The target was a TonB C-terminal domain-containing protein from Bacteroidaceae, with the sequence: MPEFPGGMPALMEFIRKNLRHDKAEKKERVIIQIVVDKKGNATNPVVLRSTNPALDEEALRIVSLMPKWKPGRQAGKNRNVKFVFPVAFEPSVRNTN

The starting design was a 63-residue minibinder: MLEELKVHVSKENQEEFQERFVEFLEENPDKQAFIAAVIDGEDEYLYGYNKSDFEELYRYLFQ

Backbone model:
């Protein structure tokens, strides 16, 4: 299967590090579909579900910043793989005072 | 370490499974599961992370 560099924990850290939270006033999620192609590029991002359209553009922007993934392999060949995952938006709580 | 779960779902049922997966995530905002499927092959498996959450979804769908 395709793998983000460093695995799923690194994917979540990448999202958190690059995600801009200025439009998120509460916990919300955008569910995205992408295709990780045979070269490992994250392509064709599509929002499948969203409760707040203002967050959709930011979720799609994060996909455009992704490094190459390790491509999915099947029977010794690289394959195109559809990947569906949530992007979680959280307001910062670190500076609540 | 995240455990990967591999389940057999025929090509014709994979789209419905994805729709149910999305509904499951909407109903359970604390779940951290995702799925993947090969597009350009005859592979009839879905691949999921967070095994316990994914197993719960799988049982829900086959009820």
């Amino acid at each position: 299967m395709p793998e983000f560099p460093g695995g799923m924990p690194a994917l979540m850290e990448f999202i958190r590090k690059n995600l801009r939270h200025d439009k998120a006033e509460k916990k919300e999620r955008v569910i995205i579909q992408i295709v990780v192609d045979k070269k490992g590029n994250a392509t064709n991002p599509v929002v499948l579900r969203s409760t707040n359209p203002a967050l959709d553009e930011e979720a799609l922007r994060i996909v455009s910043l992704m490094p190459k993934w390790k491509p999915g392999r099947q029977a010794g060949k690289n394959r195109n793989v559809k990947f569906v995952f949530p992007v979680a938006f959280e307001p910062s709580v670190r500076n609540t005072n | 370490m995240l455990e990967e779960l591999k389940v057999h779902v025929s090509k014709e049922n994979q789209e419905e499974f994805q729709e149910r997966f999305v509904e499951f995530l909407e109903e359970n905002p604390d779940k951290q599961a995702f799925i993947a499927a090969v597009i350009d092959g005859e592979d009839e498996y879905l691949y999921g992370y967070n095994k316990s959450d994914f197993e719960e979804l799988y049982r829900y769908l086959f009820q």

All structures and binding outcomes described here were computed, not measured.

The first mutant, D43E/Y49E, altered binder D43, which lay against target Q74 from the third strand, and loop residue Y49, which touched target M8. The predicted effect was stronger binding, and this mutant became the current lead. E43 added a hydrogen bond to Q74, plausibly through its longer reach, while E49 rested against target M12. Binder I39 also gained a backbone hydrogen bond to target R79, although binder D40 lost its salt bridge to target K38. Neither swap could be credited alone.

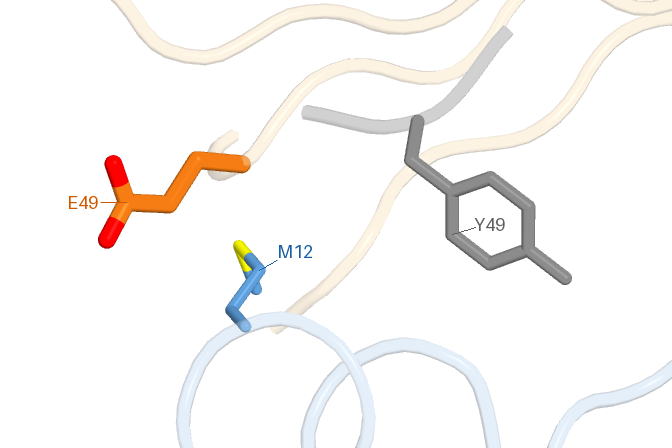
Y49E beside target M12, with the old binder laid onto the new pose, the old side chain in gray, the new in orange and the target in blue. Only one of the repeated predictions is pictured each time, with dashes for its possible hydrogen bonds; the text goes by what most predictions agree on, which may be fewer bonds.

In A37Y/V38H/Y45W, two swaps fell on the binder's second strand, where A37 paired with the backbone of target K82 and V38 touched target R79; third-strand Y45 contacted target M1. Carrying these swaps, the binder was predicted to bind less well than the current lead. Y37 leaned on K82, H38 added target Q74 and V81, and W45 kept M1. However, the hydrogen bonds from binder I39 to R79 and binder E43 to Q74 disappeared, suggesting that the added bulk disturbed its surroundings.

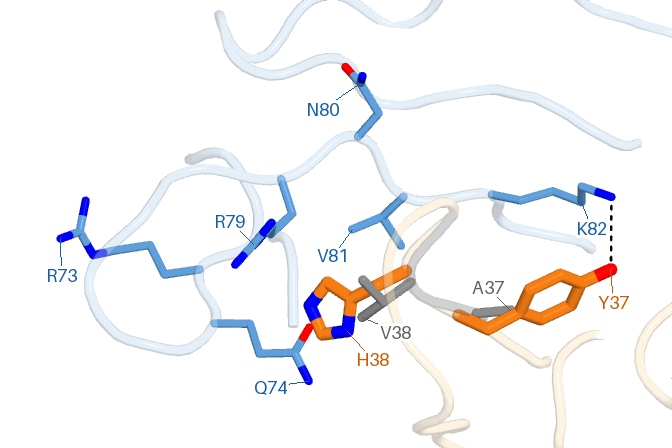
V38H and A37Y with target Q74, R79, V81 and K82.

K31A/Y45G shortened binder loop residue K31, which had a backbone hydrogen bond with target R29, and removed the Y45 ring from target M1. This variant was expected to bind far worse. It could not be placed reliably on the target, so its contacts offered no explanation, though glycine may have destabilized the third strand.

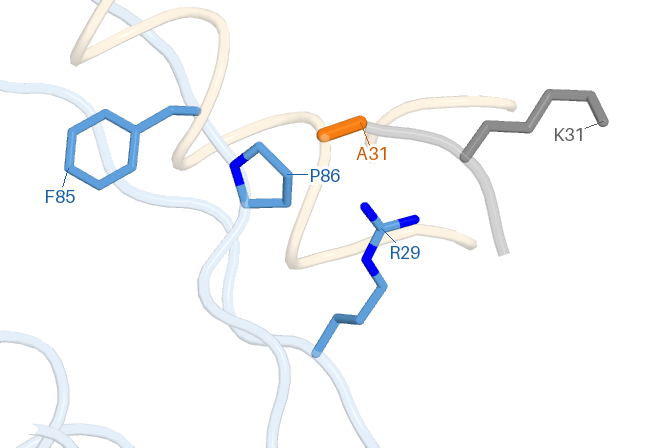
K31A laid onto the earlier design's pose, near target R29, F85 and P86.

K11I/I35L/A36F changed binder K11, a first-helix residue without lasting target contact, and two second-strand residues: I35, which paired with and lay against target V84, and A36, which touched target F83. After these swaps, predicted affinity was higher, and all three were carried forward. F36 reached target M1, P2, M8, W69 and V81 as well as F83, whereas L35 kept only the backbone pairing and I11 made no stable contact. The ring seemed to fill a hydrophobic hollow that alanine had left open, although its contribution was not isolated.

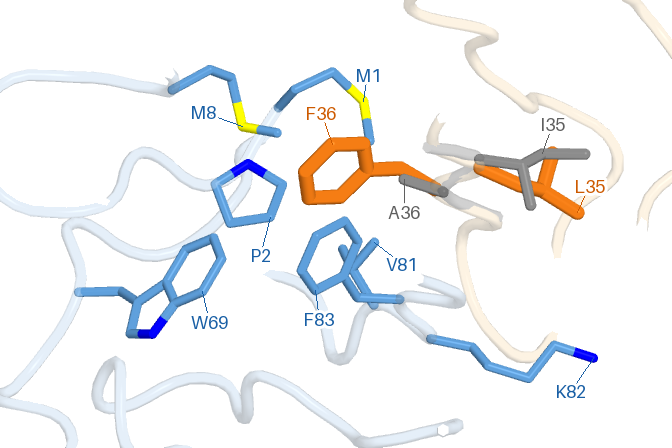
A36F and I35L among target M1, P2, M8, W69, V81 and F83.

A37I/V38Q replaced binder A37, now both paired with and resting on target K82, and V38, beside target R79. As a result, much of the modelled affinity was lost. I37 retained the K82 contacts and Q38 gained a hydrogen bond to target Q74, but binder I39 again lost its bond to R79. A larger residue at 37 may have displaced the following loop.

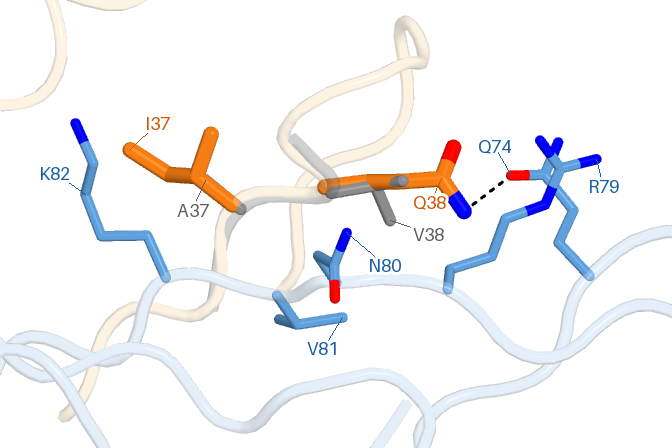
V38Q and A37I with target Q74, R79, N80, V81 and K82.

L2F/A37I combined the same swap opposite target K82 with one at binder L2, a loop residue that only grazed target P9 and M12. If these swaps were made, binding was predicted to be severely compromised. F2 settled against target M8, P9 and M12, yet binder I39 and D40 both lost their backbone hydrogen bonds to target R79. The recurring loop disturbance cast suspicion on I37.

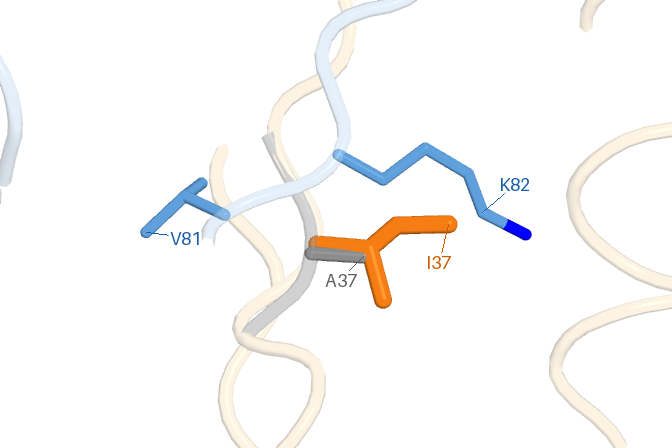
A37I beside target V81 and K82.

Q32Y/A37W put aromatic rings at binder Q32, a loop residue in marginal contact with target M12, R29 and P86, and at A37, opposite target K82. The predicted effect was much weaker binding. Y32 lay against M12 and P86, and W37 kept the K82 contacts, but binder I39 and D40 lost their bonds to target R79. Added nonpolar contact apparently could not compensate for an unsettled loop.

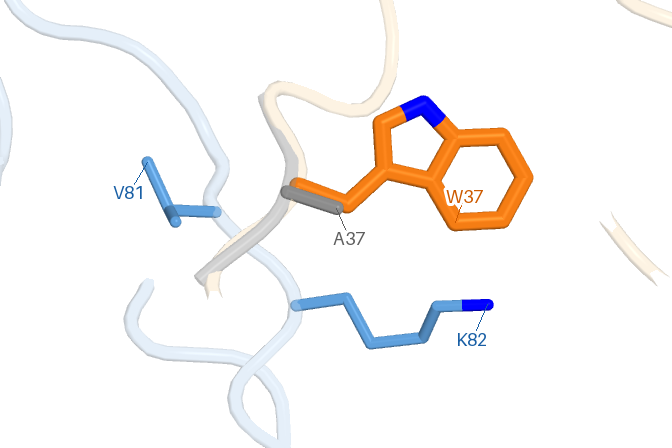
A37W beside target V81 and K82.

E19R/F34Q reversed the charge of binder E19, which formed a salt bridge from the first helix to target R49, and replaced second-strand F34, which sat among target M8, M12, F83, F85 and P86. With this pair, the binder was expected to be greatly impaired relative to the current lead. R19 had no persistent partner, and Q34 lost M12 and P86. Repulsion from R49 and a polar amide on a hydrophobic surface were both plausible causes.

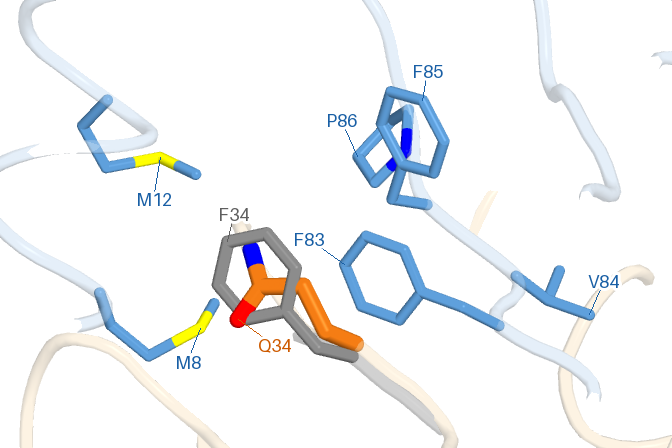
F34Q among target M8, M12, F83, F85 and P86.

N28E/I39L altered two binder loop residues. N28 had a backbone hydrogen bond with target R29, while I39 touched target V35, N80, V81 and K82 and made backbone bonds with R79 and N80. The variant was predicted to bind the target far worse. No dependable binding mode emerged, so the cause remained open between the new charge and the different branching of leucine.

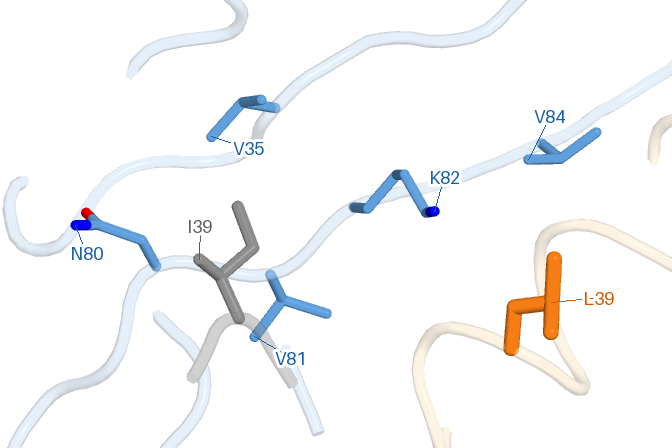
I39L laid onto the earlier design's pose, with target V35, N80, V81 and K82.

L25R/A33K/L35F changed binder L25, which contacted target R29, I31 and P86 from the first helix, along with second-strand A33, which brushed target V84 and P86, and L35, the backbone partner of V84. After these swaps, computed affinity was much lower. The complex was too uncertain to interpret, though new positive charges near R29 and a nonpolar patch may have been unfavorable.

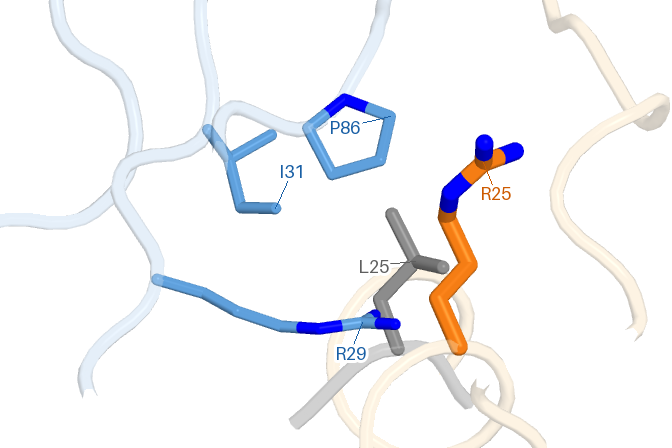
L25R with target R29, I31 and P86.

I39E/Y45F placed a carboxylate where binder I39 lay among target V35, N80, V81 and K82, and removed the hydroxyl from binder Y45, beside target M1. As a result, predicted affinity was reduced. F45 still touched M1, but E39 engaged only N80, and binder Q18 lost its hydrogen bond to K82. A new hydrogen bond to N80 was seemingly a poor exchange for the nonpolar contacts of isoleucine.

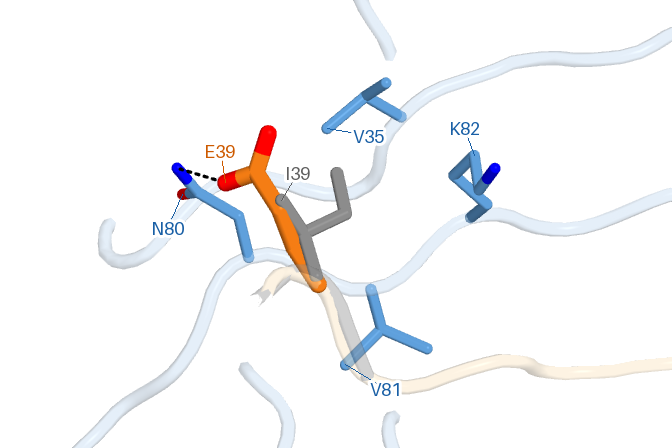
I39E with target V35, N80, V81 and K82.

F36K/I39E joined that same loop swap to a lysine in place of binder F36, whose ring occupied the hollow around target W69 and F83. If both were made, binding would be expected to be badly compromised. The mutant had no trustworthy placement on the target, consistent with a high cost for putting charges at two hydrophobic sites.

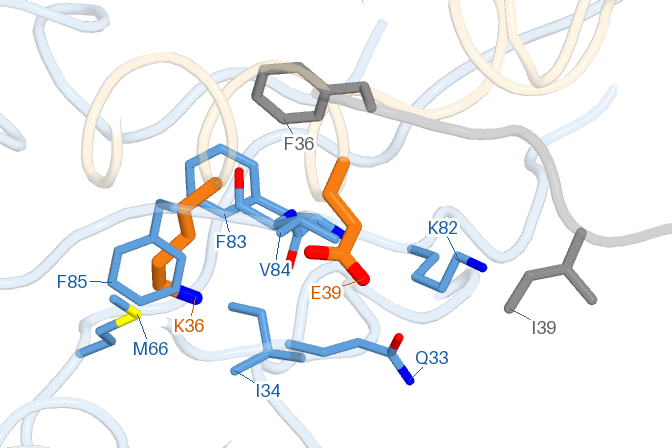
F36K and I39E laid onto the earlier design's pose, with target Q33, I34, M66, K82, F83, V84 and F85.

P29E/F34T/F36L replaced binder loop residue P29, which had a backbone hydrogen bond with target R29, and both second-strand phenylalanines around target M8 and F83. The computed effect was a large weakening of binding. E29 scarcely reached R29, T34 kept only F83, and L36 retained target M1, V81 and F83 but lost P2, M8 and W69. The smaller side chains presumably left much of this hydrophobic surface uncovered.

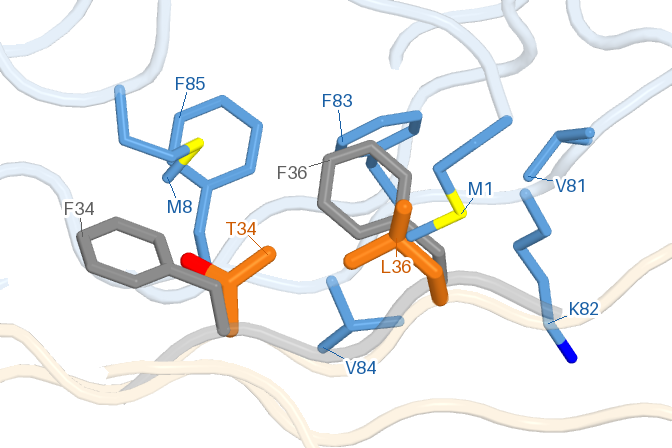
F36L and F34T with target M1, M8, V81, F83 and F85.

L2F/Y47I changed binder L2, still only skimming target P9 and M12, and third-strand Y47, which had no stable target contact in the current lead. Carrying these swaps, the binder was predicted to be greatly improved, and it became the current lead. F2 covered target M8, P9 and M12, I47 met target M1 and M8, and binder Q32 gained a hydrogen bond to target R29. Together the swaps appeared to extend the hydrophobic interface. F2 had made the same contacts in L2F/A37I, further implicating A37I in that loss.

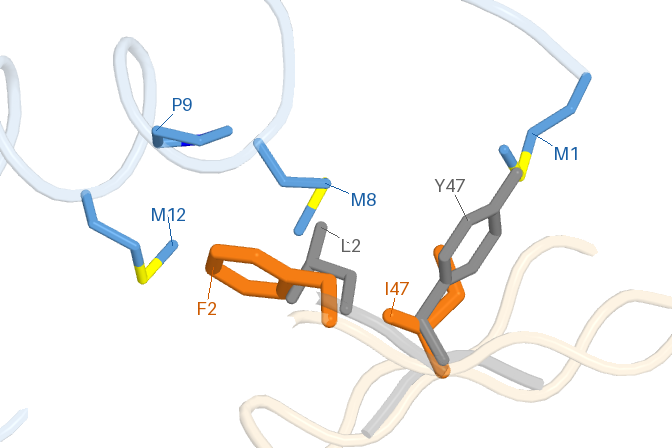
L2F and Y47I with target M1, M8, P9 and M12.

L25D/N28Q/K31Y altered binder L25, which rested on target I31 and P86, and binder N28 and K31, each linked to target R29 by a backbone hydrogen bond. This variant was expected to bind much more poorly. Its position on the target was unresolved, leaving no contacts to examine. As with the mutant containing L25R, a charge may have been ill suited to a nonpolar site.

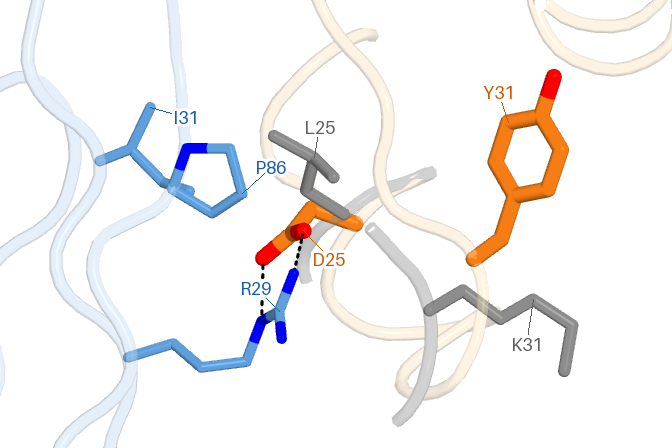
L25D and K31Y with target R29, I31 and P86.

F2L/F36Y restored leucine where binder F2 covered target M8, P9 and M12, and added a hydroxyl to binder F36 in the hollow by target W69. After these swaps, expected affinity was far lower. L2 touched only M8, while Y36 lost M8 and W69. The hollow may have accommodated a hydroxyl poorly, but the reversion at position 2 could also have accounted for the decline.

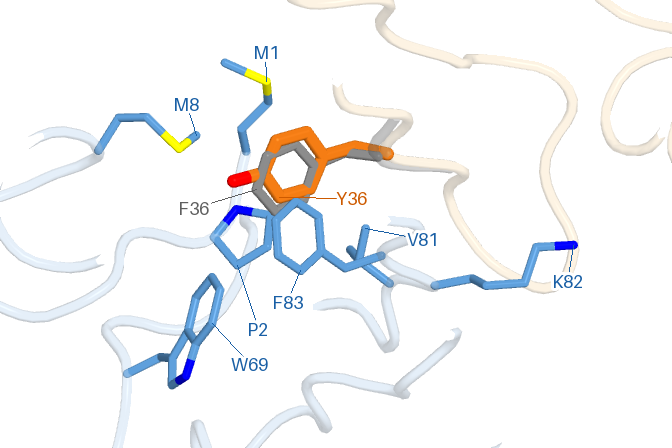
F36Y among target M1, P2, M8, W69, V81 and F83.

F36A/E43D returned two binder positions to their starting residues, removing the ring from the hollow and shortening E43, which both touched and hydrogen-bonded to target Q74. As a result, modelled affinity fell sharply. A36 reached only target M1 and F83, and D43 kept the hydrogen bond without the packing. The emptied hollow seemed the likelier cause, though the swaps were not separated.

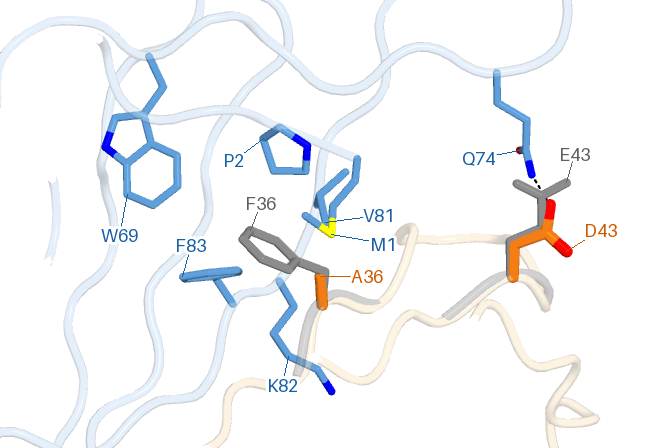
F36A and E43D with target M1, P2, W69, Q74, V81 and F83.

F36M/A37I put a flexible side chain in place of the binder's ring at target M8 and W69, and enlarged binder A37 opposite target K82. If this pair were introduced, binding would be expected to suffer greatly. M36 kept target M1, P2, V81 and F83 but missed M8 and W69. I37 held K82, yet binder I39 and D40 again lost their bonds to target R79, so both swaps may have contributed.

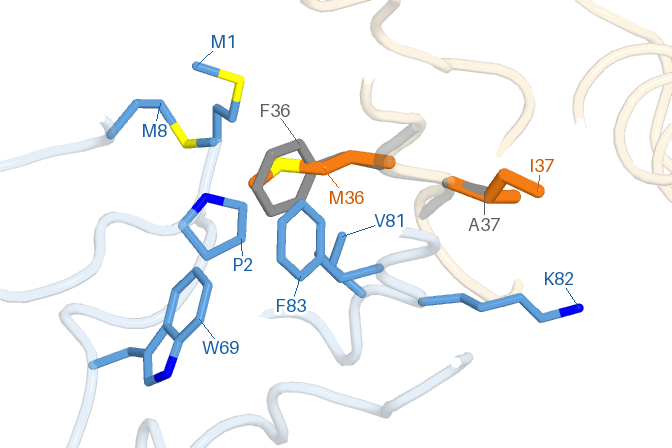
F36M and A37I with target M1, P2, M8, W69, V81, K82 and F83.

The best design overall was the lead established by L2F/Y47I. It carried L2F/K11I/I35L/A36F/D43E/Y47I/Y49E, had a confidently modelled interface, and was predicted to bind far better than the starting design.

Its sequence was: MFEELKVHVSIENQEEFQERFVEFLEENPDKQAFLFAVIDGEEEYLIGENKSDFEELYRYLFQ

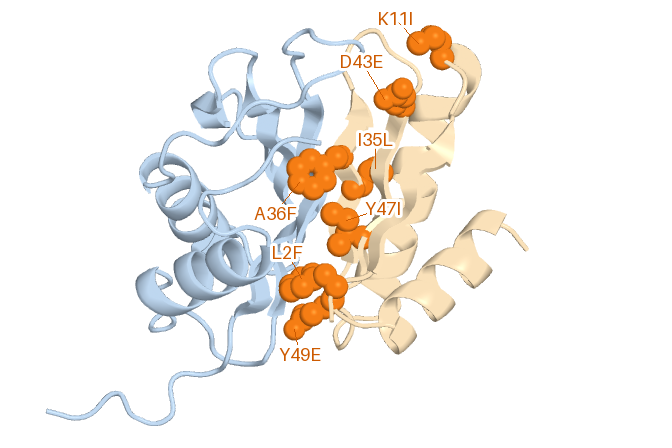
The final complex, with the target in pale blue, the binder in pale orange and side chains that differ from the start as orange spheres.

Taken together, the predictions favored a binder whose residues 35, 37 and 39 paired with the backbone of target V84, K82 and N80, with hydrophobic side chains covering the adjacent surface. Phenylalanine at binder 36 was the only residue tried there that reached target M8 and W69, and binder F2, F34, Y45 and I47 extended the cover over target M1, M8, P9, M12 and F85. The favored designs also kept a small alanine at 37, isoleucine at 39 against target V35 and V81, and glutamate at 43 beside target Q74. On the binder's first helix, nonpolar F21, V22 and L25 covered target V84, I31 and P86, Q18 hydrogen-bonded to target Q33 and K82, and acidic E19 and E26 paired with target R49, while the following loop held target R29.

The predictions disfavored mutants with larger residues at binder 37, smaller or more polar ones at 34 or 36, a charge at 25, glutamate or even leucine at 39, arginine at 19, or glycine at 45. Because every mutant combined swaps, these preferences remained inferences. Added contact tended to be favored where it covered exposed hydrophobic surface while preserving the backbone hydrogen bonds along the target's strand and at R79.